The target is a bacterial DUF1573 domain-containing protein.

Target sequence: MAQFDRTIPPGGEGKITLKIKTKGYQGEIRKRAKVHTNDPRKNVEVLTIRAFVKALIYVSHKYIRLRGLKGQEVTKTVRVSTEEDKPLKLEPNAFNLSGKVAYRIEEVEAGREFRIHFTSIPDTVGIYRGFLKLKTNYPERPEIIIWIKAKFQKGA

Starting binder: GAIPIVDLDLIDIEREPDHRTYIFEVAIDGRPVSLEEVRLDLDDPAYRNLSYIELALAAAERAHEAVRAEARRRGERIRINATLELDEPDD

The two are predicted to dock like this:
């Protein structure tokens, strides 16, 4: 039986880590923060890490928004690239916004740089949330998820 | 069994003149499963004078509480890690 603290005190156990990307270093600056159960004070620290960290796969946006009026086509582009010697392969695995959003994967530089173009299908009104999941041939990062919010409004 | 680990990673901020919505990716034991959205009203005295970093931390605290409250309703024990990845303004 899983049991939470039957009395939930302020500041239940958990950790908040803050990372601040410093331009020009390609690394992360962060301080570890720890939120203690049964401690009324919260300690939040900004962790500063001055290490050169190079991502295996660069993804420009993990979350995109397609926002427009009914009848307006809107396009947003996500860039995916690698600096590793092994050519990168991306394959669609799952997409749950068919009929609301279309996507097209463009291989701008073979095995190196991809652009994923998301285009609204502008014949509906509403707010739609979903994702595109891509499989990769990198064992260390086998899946990329791009989260999507599409919002189409009436004019006025 | 093992206590599930819930990771909350800040992946975007929607900015409007009167509010910000912080978008956290929720992963359970390393598998992303959903988003948690936290809306902070910038006209609210609690948030009005907070810096960029302080607002993000306040949002993370609310995302923590939302996840914790849901686990409590389900009678589940969890461990929550939140990560805020912020770009410093360059303008």
């Amino acid at each position: 039986m899983a049991q939470f603290d039957r009395t939930i005190p302020p500041g239940g156990e958990g950790k908040i880590t803050l990372k601040i990307k410093t331009k020009g270093y390609q690394g992360e600056i962060r301080k570890r923060a720890k939120v203690h159960t049964n401690d009324p004070r919260k300690n939040v620290e900004v962790l500063t890490i001055r290490a050169f960290v190079k991502a295996l796969i660069y993804v420009s946006h993990k979350y995109i928004r397609l926002r427009g009026l009914k009848g307006q086509e809107v396009t947003k582009t996500v860039r995916v690239s690698t600096e590793e010697d092994k050519p990168l392969k991306l394959e669609p695995n799952a997409f749950n916004l068919s009929g609301k959003v279309a996507y097209r994967i463009e291989e701008v530089e073979a095995g190196r740089e991809f652009r994923i173009h998301f285009t609204s299908i502008p014949d509906t009104v509403g707010i739609y949330r979903g994702f595109l999941k891509l499989k990769t041939n990198y064992p260390e990062r086998p899946e990329i998820i791009i989260w999507i919010k599409a919002k189409f409004q009436k004019g006025a | 069994g093992a206590i599930p680990i819930v990771d909350l990673d800040l992946i975007d901020i929607e900015r409007e003149p009167d509010h910000r919505t912080y978008i956290f990716e929720v992963a359970i034991d390393g598998r992303p499963v959903s988003l948690e959205e936290v809306r902070l009203d910038l006209d609210d005295p609690a948030y009005r004078n907070l810096s960029y970093i302080e607002l993000a931390l306040a949002a993370a605290e609310r995302a923590h509480e939302a996840v914790r409250a849901e686990a409590r309703r389900r009678g589940e024990r969890i461990r929550i890690n939140a990560t805020l990845e912020l770009d410093e303004p360059d303008d």

All structures and binding changes described here are a computational model's predictions, not experimental observations.

The change E85R, in strand 4 of the binder, is predicted to disfavor binding. Neither this mutant nor the starting design can be placed reliably on the target, so no contact explains the cost of reversing the charge. The starting design remains the parent, the best design so far.

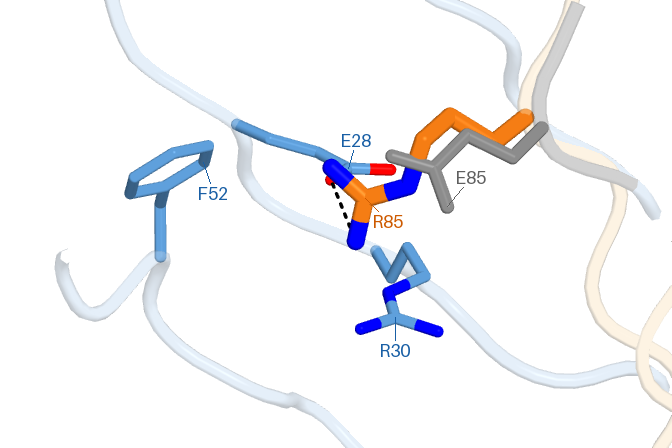
E85R near target E28, R30 and F52, with the old side chain gray, the new one orange and target residues blue. Dashes in these pictures mark polar contacts in a single prediction; the discussion ignores those that don't recur across predictions.

For R77D, a charge reversal in a binder loop, the model expects binding to hold. The binding mode is still uncertain, and the change is not kept.

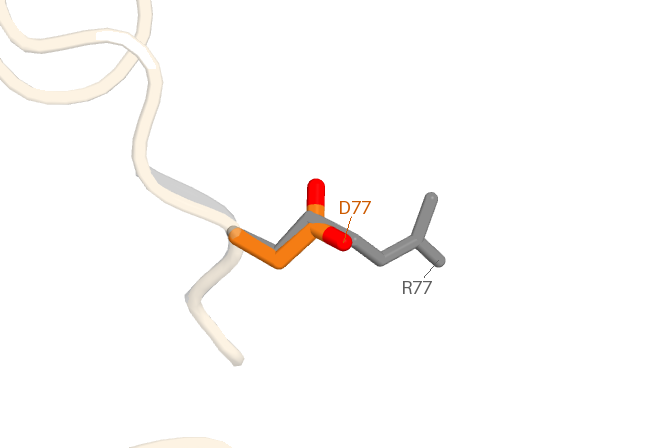
R77D, with no target residue close enough to draw.

Together, I11F and E37K in strands 1 and 3 and I78T and E88W in loops lower predicted affinity. With no dependable complex to inspect, the loss cannot be traced to any one change. The parent stays.

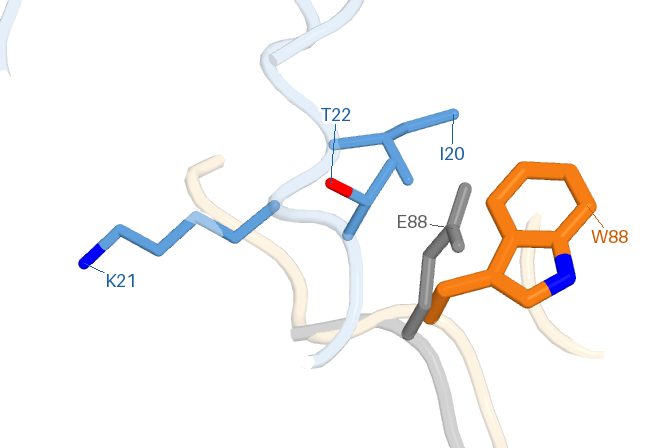
E88W near target I20, K21 and T22.

The mutant combining L35A and E37S in strand 3 with H64R in helix 1 is predicted to perform better than the parent, and replaces it. A defined interface now appears. The small A35 rests against target W147, while the long R64 lies along target I16 and hydrogen-bonds to the backbone of target E13. S37 finds no lasting partner. Either new contact may help settle the binder, but their effects are not separated.

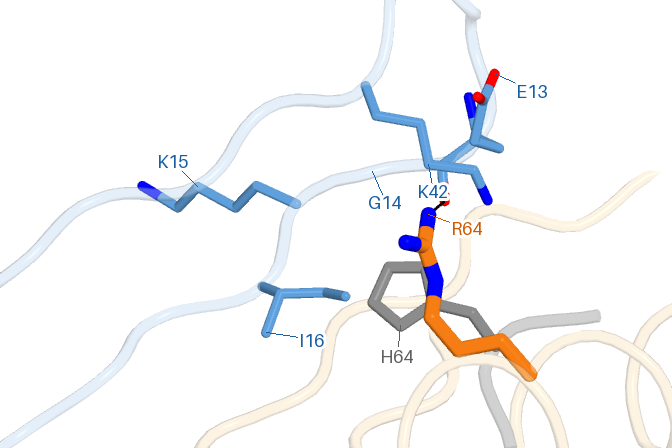
H64R beside target E13, G14, K15, I16 and K42.

Restoring the strand 3 glutamate with S37E favors binding in the model. Where serine made no stable contact, E37 hydrogen-bonds to target Y63, lies against Y63 and K149, and forms salt bridges with target R65 and K149. Its reach and negative charge appear to suit this basic patch, even though binder E14 and E16 give up polar contacts. This mutant becomes the parent.

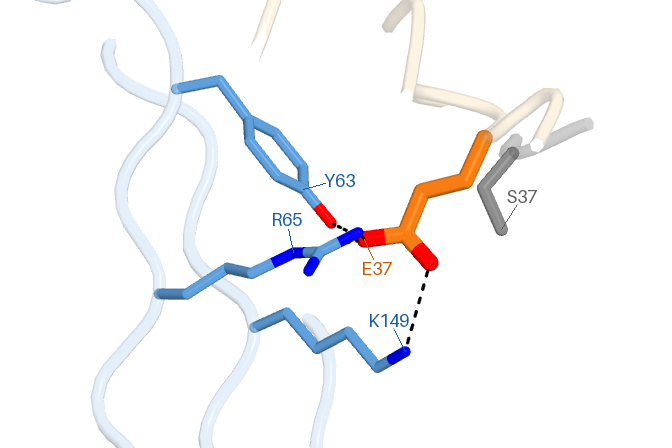
S37E beside target Y63, R65 and K149.

For E37Y, computed binding holds about level. Tyrosine gives up the salt bridges and hydrogen bond but lies against target Y63 and R129, while binder I11, D12 and E14 pick up contacts with Y63. These gains may offset the lost charge pairing, so glutamate is not the only workable residue here. The parent keeps E37.

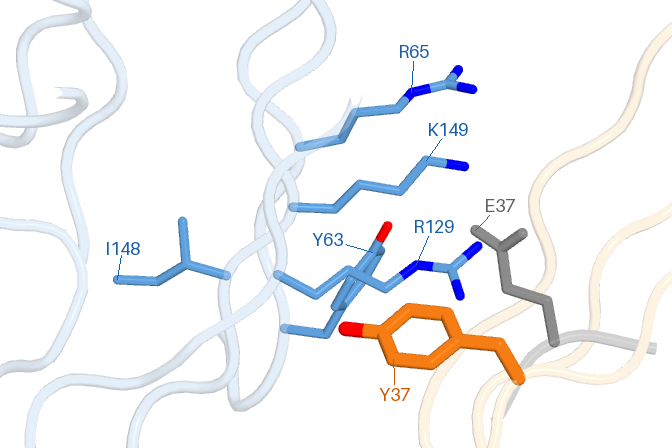
E37Y among target Y63, R65, R129, I148 and K149.

Trimming a methyl group from strand 4 with I80V raises predicted affinity. I80 made a backbone hydrogen bond with target E13, whereas V80 only grazes target E13 through K15 in this structure. Farther away, binder E54 gains contact with target H36, but several other contacts lapse. The contacts do not readily explain the improvement. V80 is carried forward.

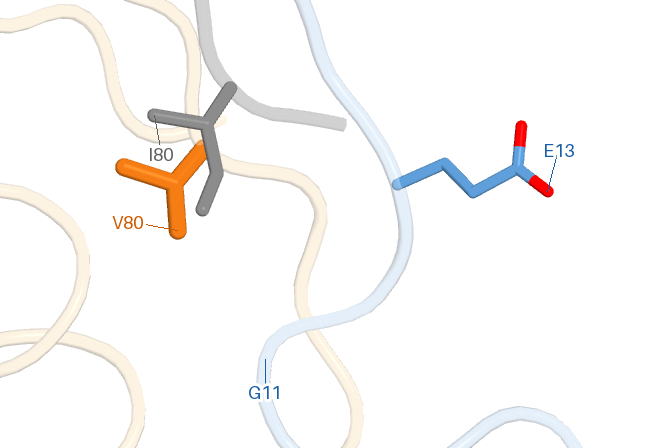
I80V near target G11 and E13.

With I23V in strand 2, N81D and E85Y in strand 4, and E88A in the following loop, the mutant is predicted to outperform the parent. V23 still touches target Y63, and D81 and A88 preserve hydrogen bonds to the target backbone at K15 and K21, although A88 no longer reaches target I29. Y85 keeps contact with target K19 and trades K21 and I49 for F52, a plausible partner for an aromatic ring. Binder D12 and E25 also gain salt bridges with target R65 and K62. No single change can claim the gain, and all four pass into the new parent.

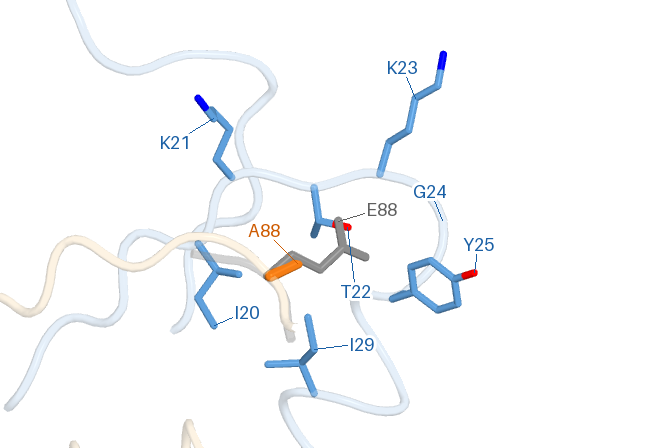
E88A beside target I20 through Y25, and I29.

Combining E37W with the helix 1 changes E54R, L57F and E61D strongly disfavors predicted binding. The binder shifts. W37 keeps a hydrogen bond to target Y63 but cannot form salt bridges. R54 loses the hydrogen bond to target H36, F57 no longer meets target V44, and the shorter D61 loses target K42. Since tyrosine was tolerated at 37, the helix changes may account for much of the damage, though none is tested alone. The parent stands.

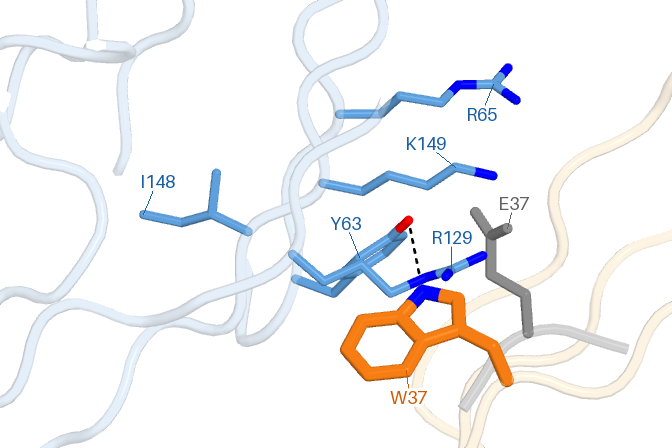
E37W among target Y63, R65, R129, I148 and K149.

For E14D in strand 1, E54L, L84V and Y85N together, the model expects binding to fall steeply. D14 preserves the salt bridges with target R65 and R67, but L54 cannot hydrogen-bond to target H36. In strand 4, V84 keeps its backbone bonds to target T17 and K19 yet loses target I16, and N85 loses target F52. Backbone pairing seems insufficient when the side chains around it cover less of the target. These changes are discarded.

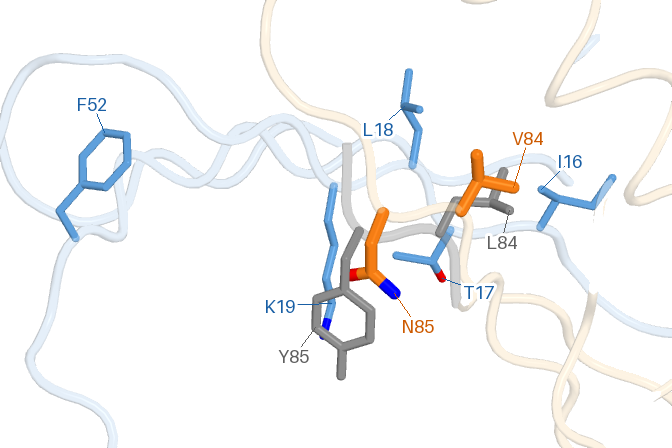
L84V and Y85N beside target I16 through K19, and F52.

A60F, in helix 1, sharply lowers predicted affinity. Both alanine and phenylalanine touch target I16, but with the ring present the binder shifts: its L57 leaves target I16 and L18, and its E54 leaves target H36. The likely cause is crowding, with the larger group wedging the helix away from a surface it already fitted. A60 is retained.

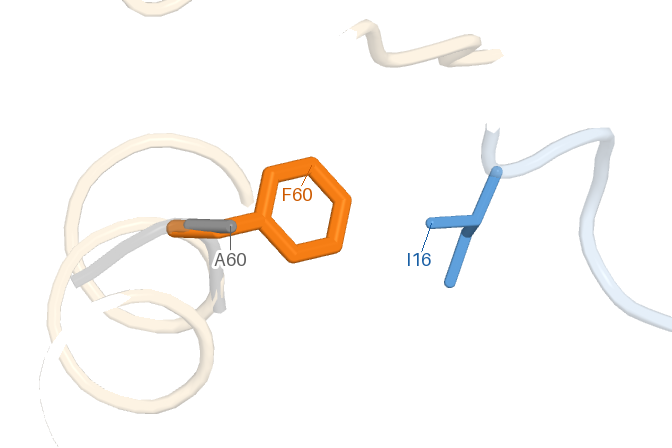
A60F beside target I16.

The I28V mutant is predicted to perform on a par with the parent. Neither side chain at this strand 2 position engages the target consistently, which fits the neutral result, although binder R64 loses its hydrogen bond to the backbone of target G14. The change is not adopted.

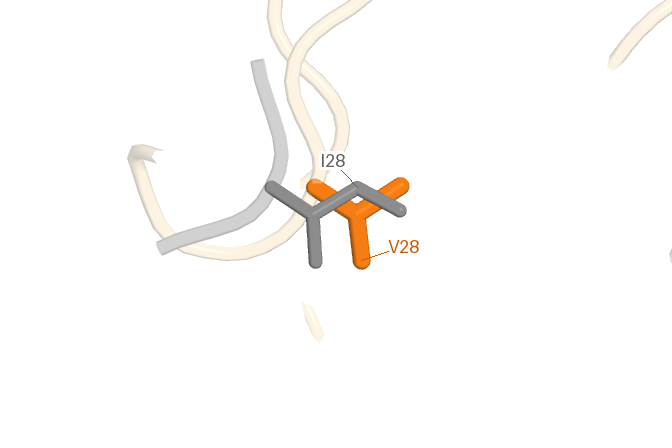
I28V, with no target residue within drawing range.

The strand 2 change E25Y heavily disfavors binding in the model. E25 forms a salt bridge with target K62 and both touches and hydrogen-bonds to target W147. With tyrosine, the binder no longer has a well-defined placement. A compact carboxylate can serve both the lysine and the indole, and a bulky neutral ring apparently cannot take its place. The parent is unchanged.

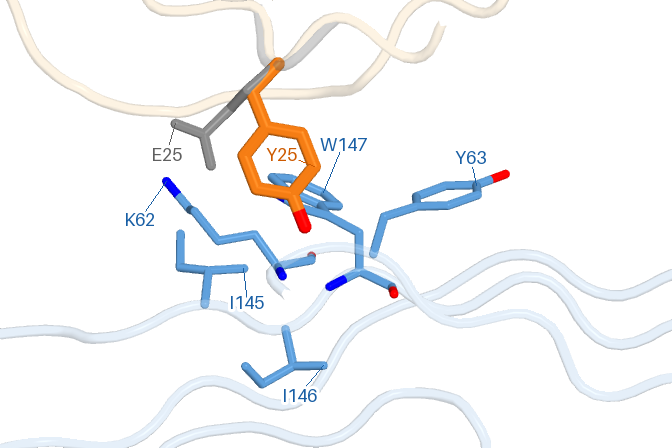
E25Y overlaid on the parent complex near target K62, Y63, I145, I146 and W147.

For the combination of E25R, E37Q, I53V in helix 1 and A82I in strand 4, binding is expected to drop greatly. Again no reliable complex emerges. Two acids that paired with basic target residues are gone, and R25 would bring like charge toward target K62. I82 adds bulk where alanine sat against target I16, while I53 had only marginal contacts to lose. Removing E25 may be enough to explain the result, as E25Y suggests. None of these changes is kept.

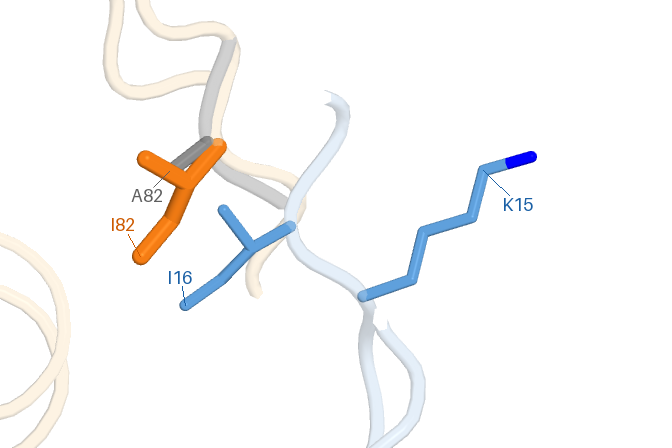
A82I overlaid on the parent complex near target K15 and I16.

A35L, E54Y, L84S and Y85L together reduce predicted affinity by a wide margin. The binder adopts a different orientation. L35 still meets target Y63 and W147, but Y54 exchanges target H36 for V46. S84 and L85 merely brush the target near K31, and the backbone bonds from position 84 to target T17 and K19 vanish. Losing leucine's nonpolar grip on target I16 and L18 may help release the strand. The parent is retained.

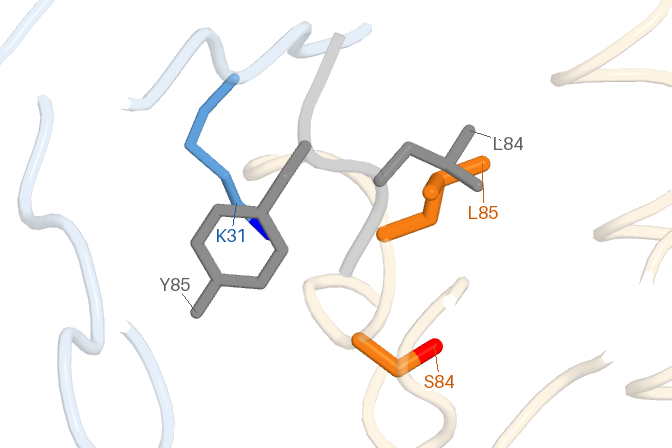
L84S and Y85L near target K31.

The mutant carrying V23I, I28V, R64H and Y85E is predicted to perform far worse than the parent. I23 still meets target Y63, and V28, neutral on its own, stays clear of the target. The shorter H64 loses arginine's backbone hydrogen bond and only skims target I16. E85 exchanges target F52 for K21, and binder E25 loses its salt bridge. Positions 64 and 85 are the likelier sources of the loss, though neither is isolated. The mutant is set aside.

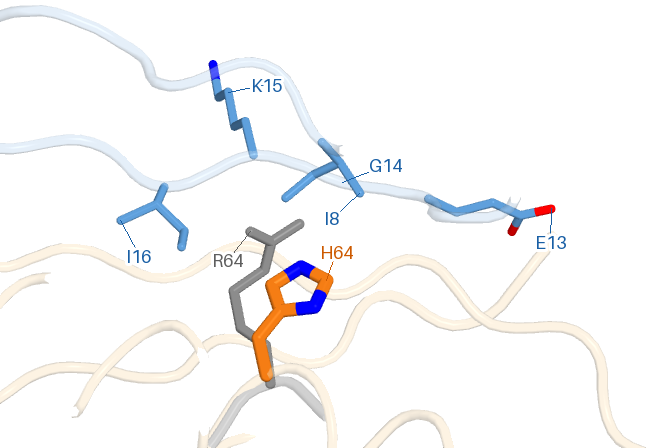
R64H near target I8 and E13 through I16.

A35V, in strand 3, disfavors predicted binding. Alanine fits against both target Y63 and W147, whereas valine touches only W147, and neighboring binder E37 also loses its packing with Y63. The branched side chain probably holds the strand slightly off these rings. The parent keeps A35.

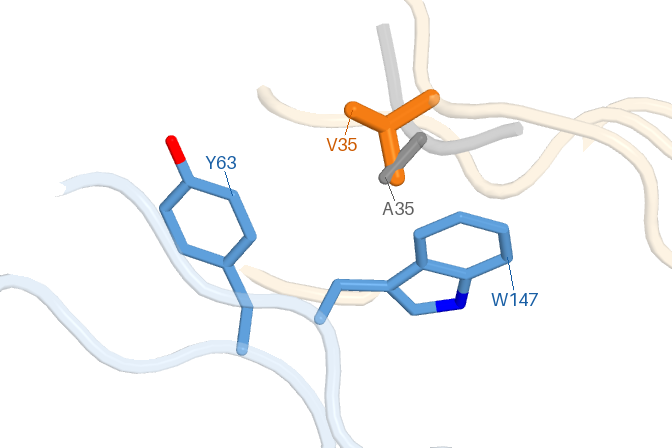
A35V beside target Y63 and W147.

The best design overall carries I23V, L35A, H64R, I80V, N81D, E85Y and E88A. It is predicted to bind far better than the starting design, with a confidently modelled interface.

Final binder: GAIPIVDLDLIDIEREPDHRTYVFEVAIDGRPVSAEEVRLDLDDPAYRNLSYIELALAAAERAREAVRAEARRRGERIRVDATLYLDAPDD

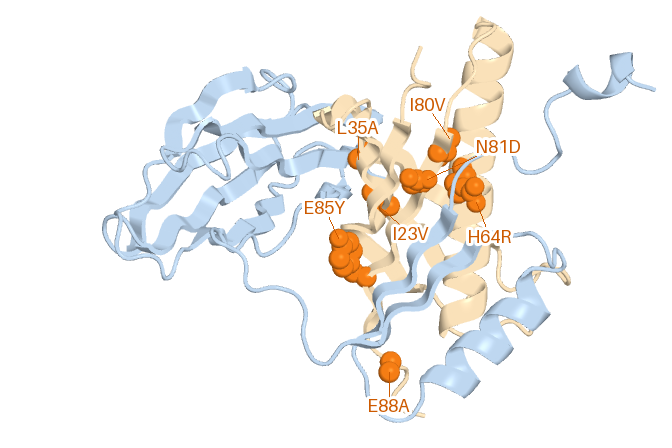
The final complex, with the target pale blue, the binder pale orange and side chains that differ from the start as orange spheres.

The predictions favor a binder that engages two regions of this target. In the first, binder V80, A82, L84, L86 and A88 pair through their backbone with the target segment from E13 to K21. Nonpolar L57 and L84 cover target I16 and L18, with a small alanine at 60 alongside. Mutants that alter the long R64, the hydrogen-bonding E54 or the aromatic Y85 of the final design fare poorly, although that evidence comes from grouped changes.

In the second region, target Y63 and W147 sit among basic residues. Here the model favors alanine at binder position 35 and a ring of acids: E25 toward target K62 and W147, D12 and E14 toward target R65 and R67, and E37 toward target R65, R129 and K149. Position 37 does about as well with tyrosine, but less well with serine. The predictions argue against adding bulk at 35 or 60, giving up the carboxylate at 25, and thinning the side-chain contacts that accompany the paired strand.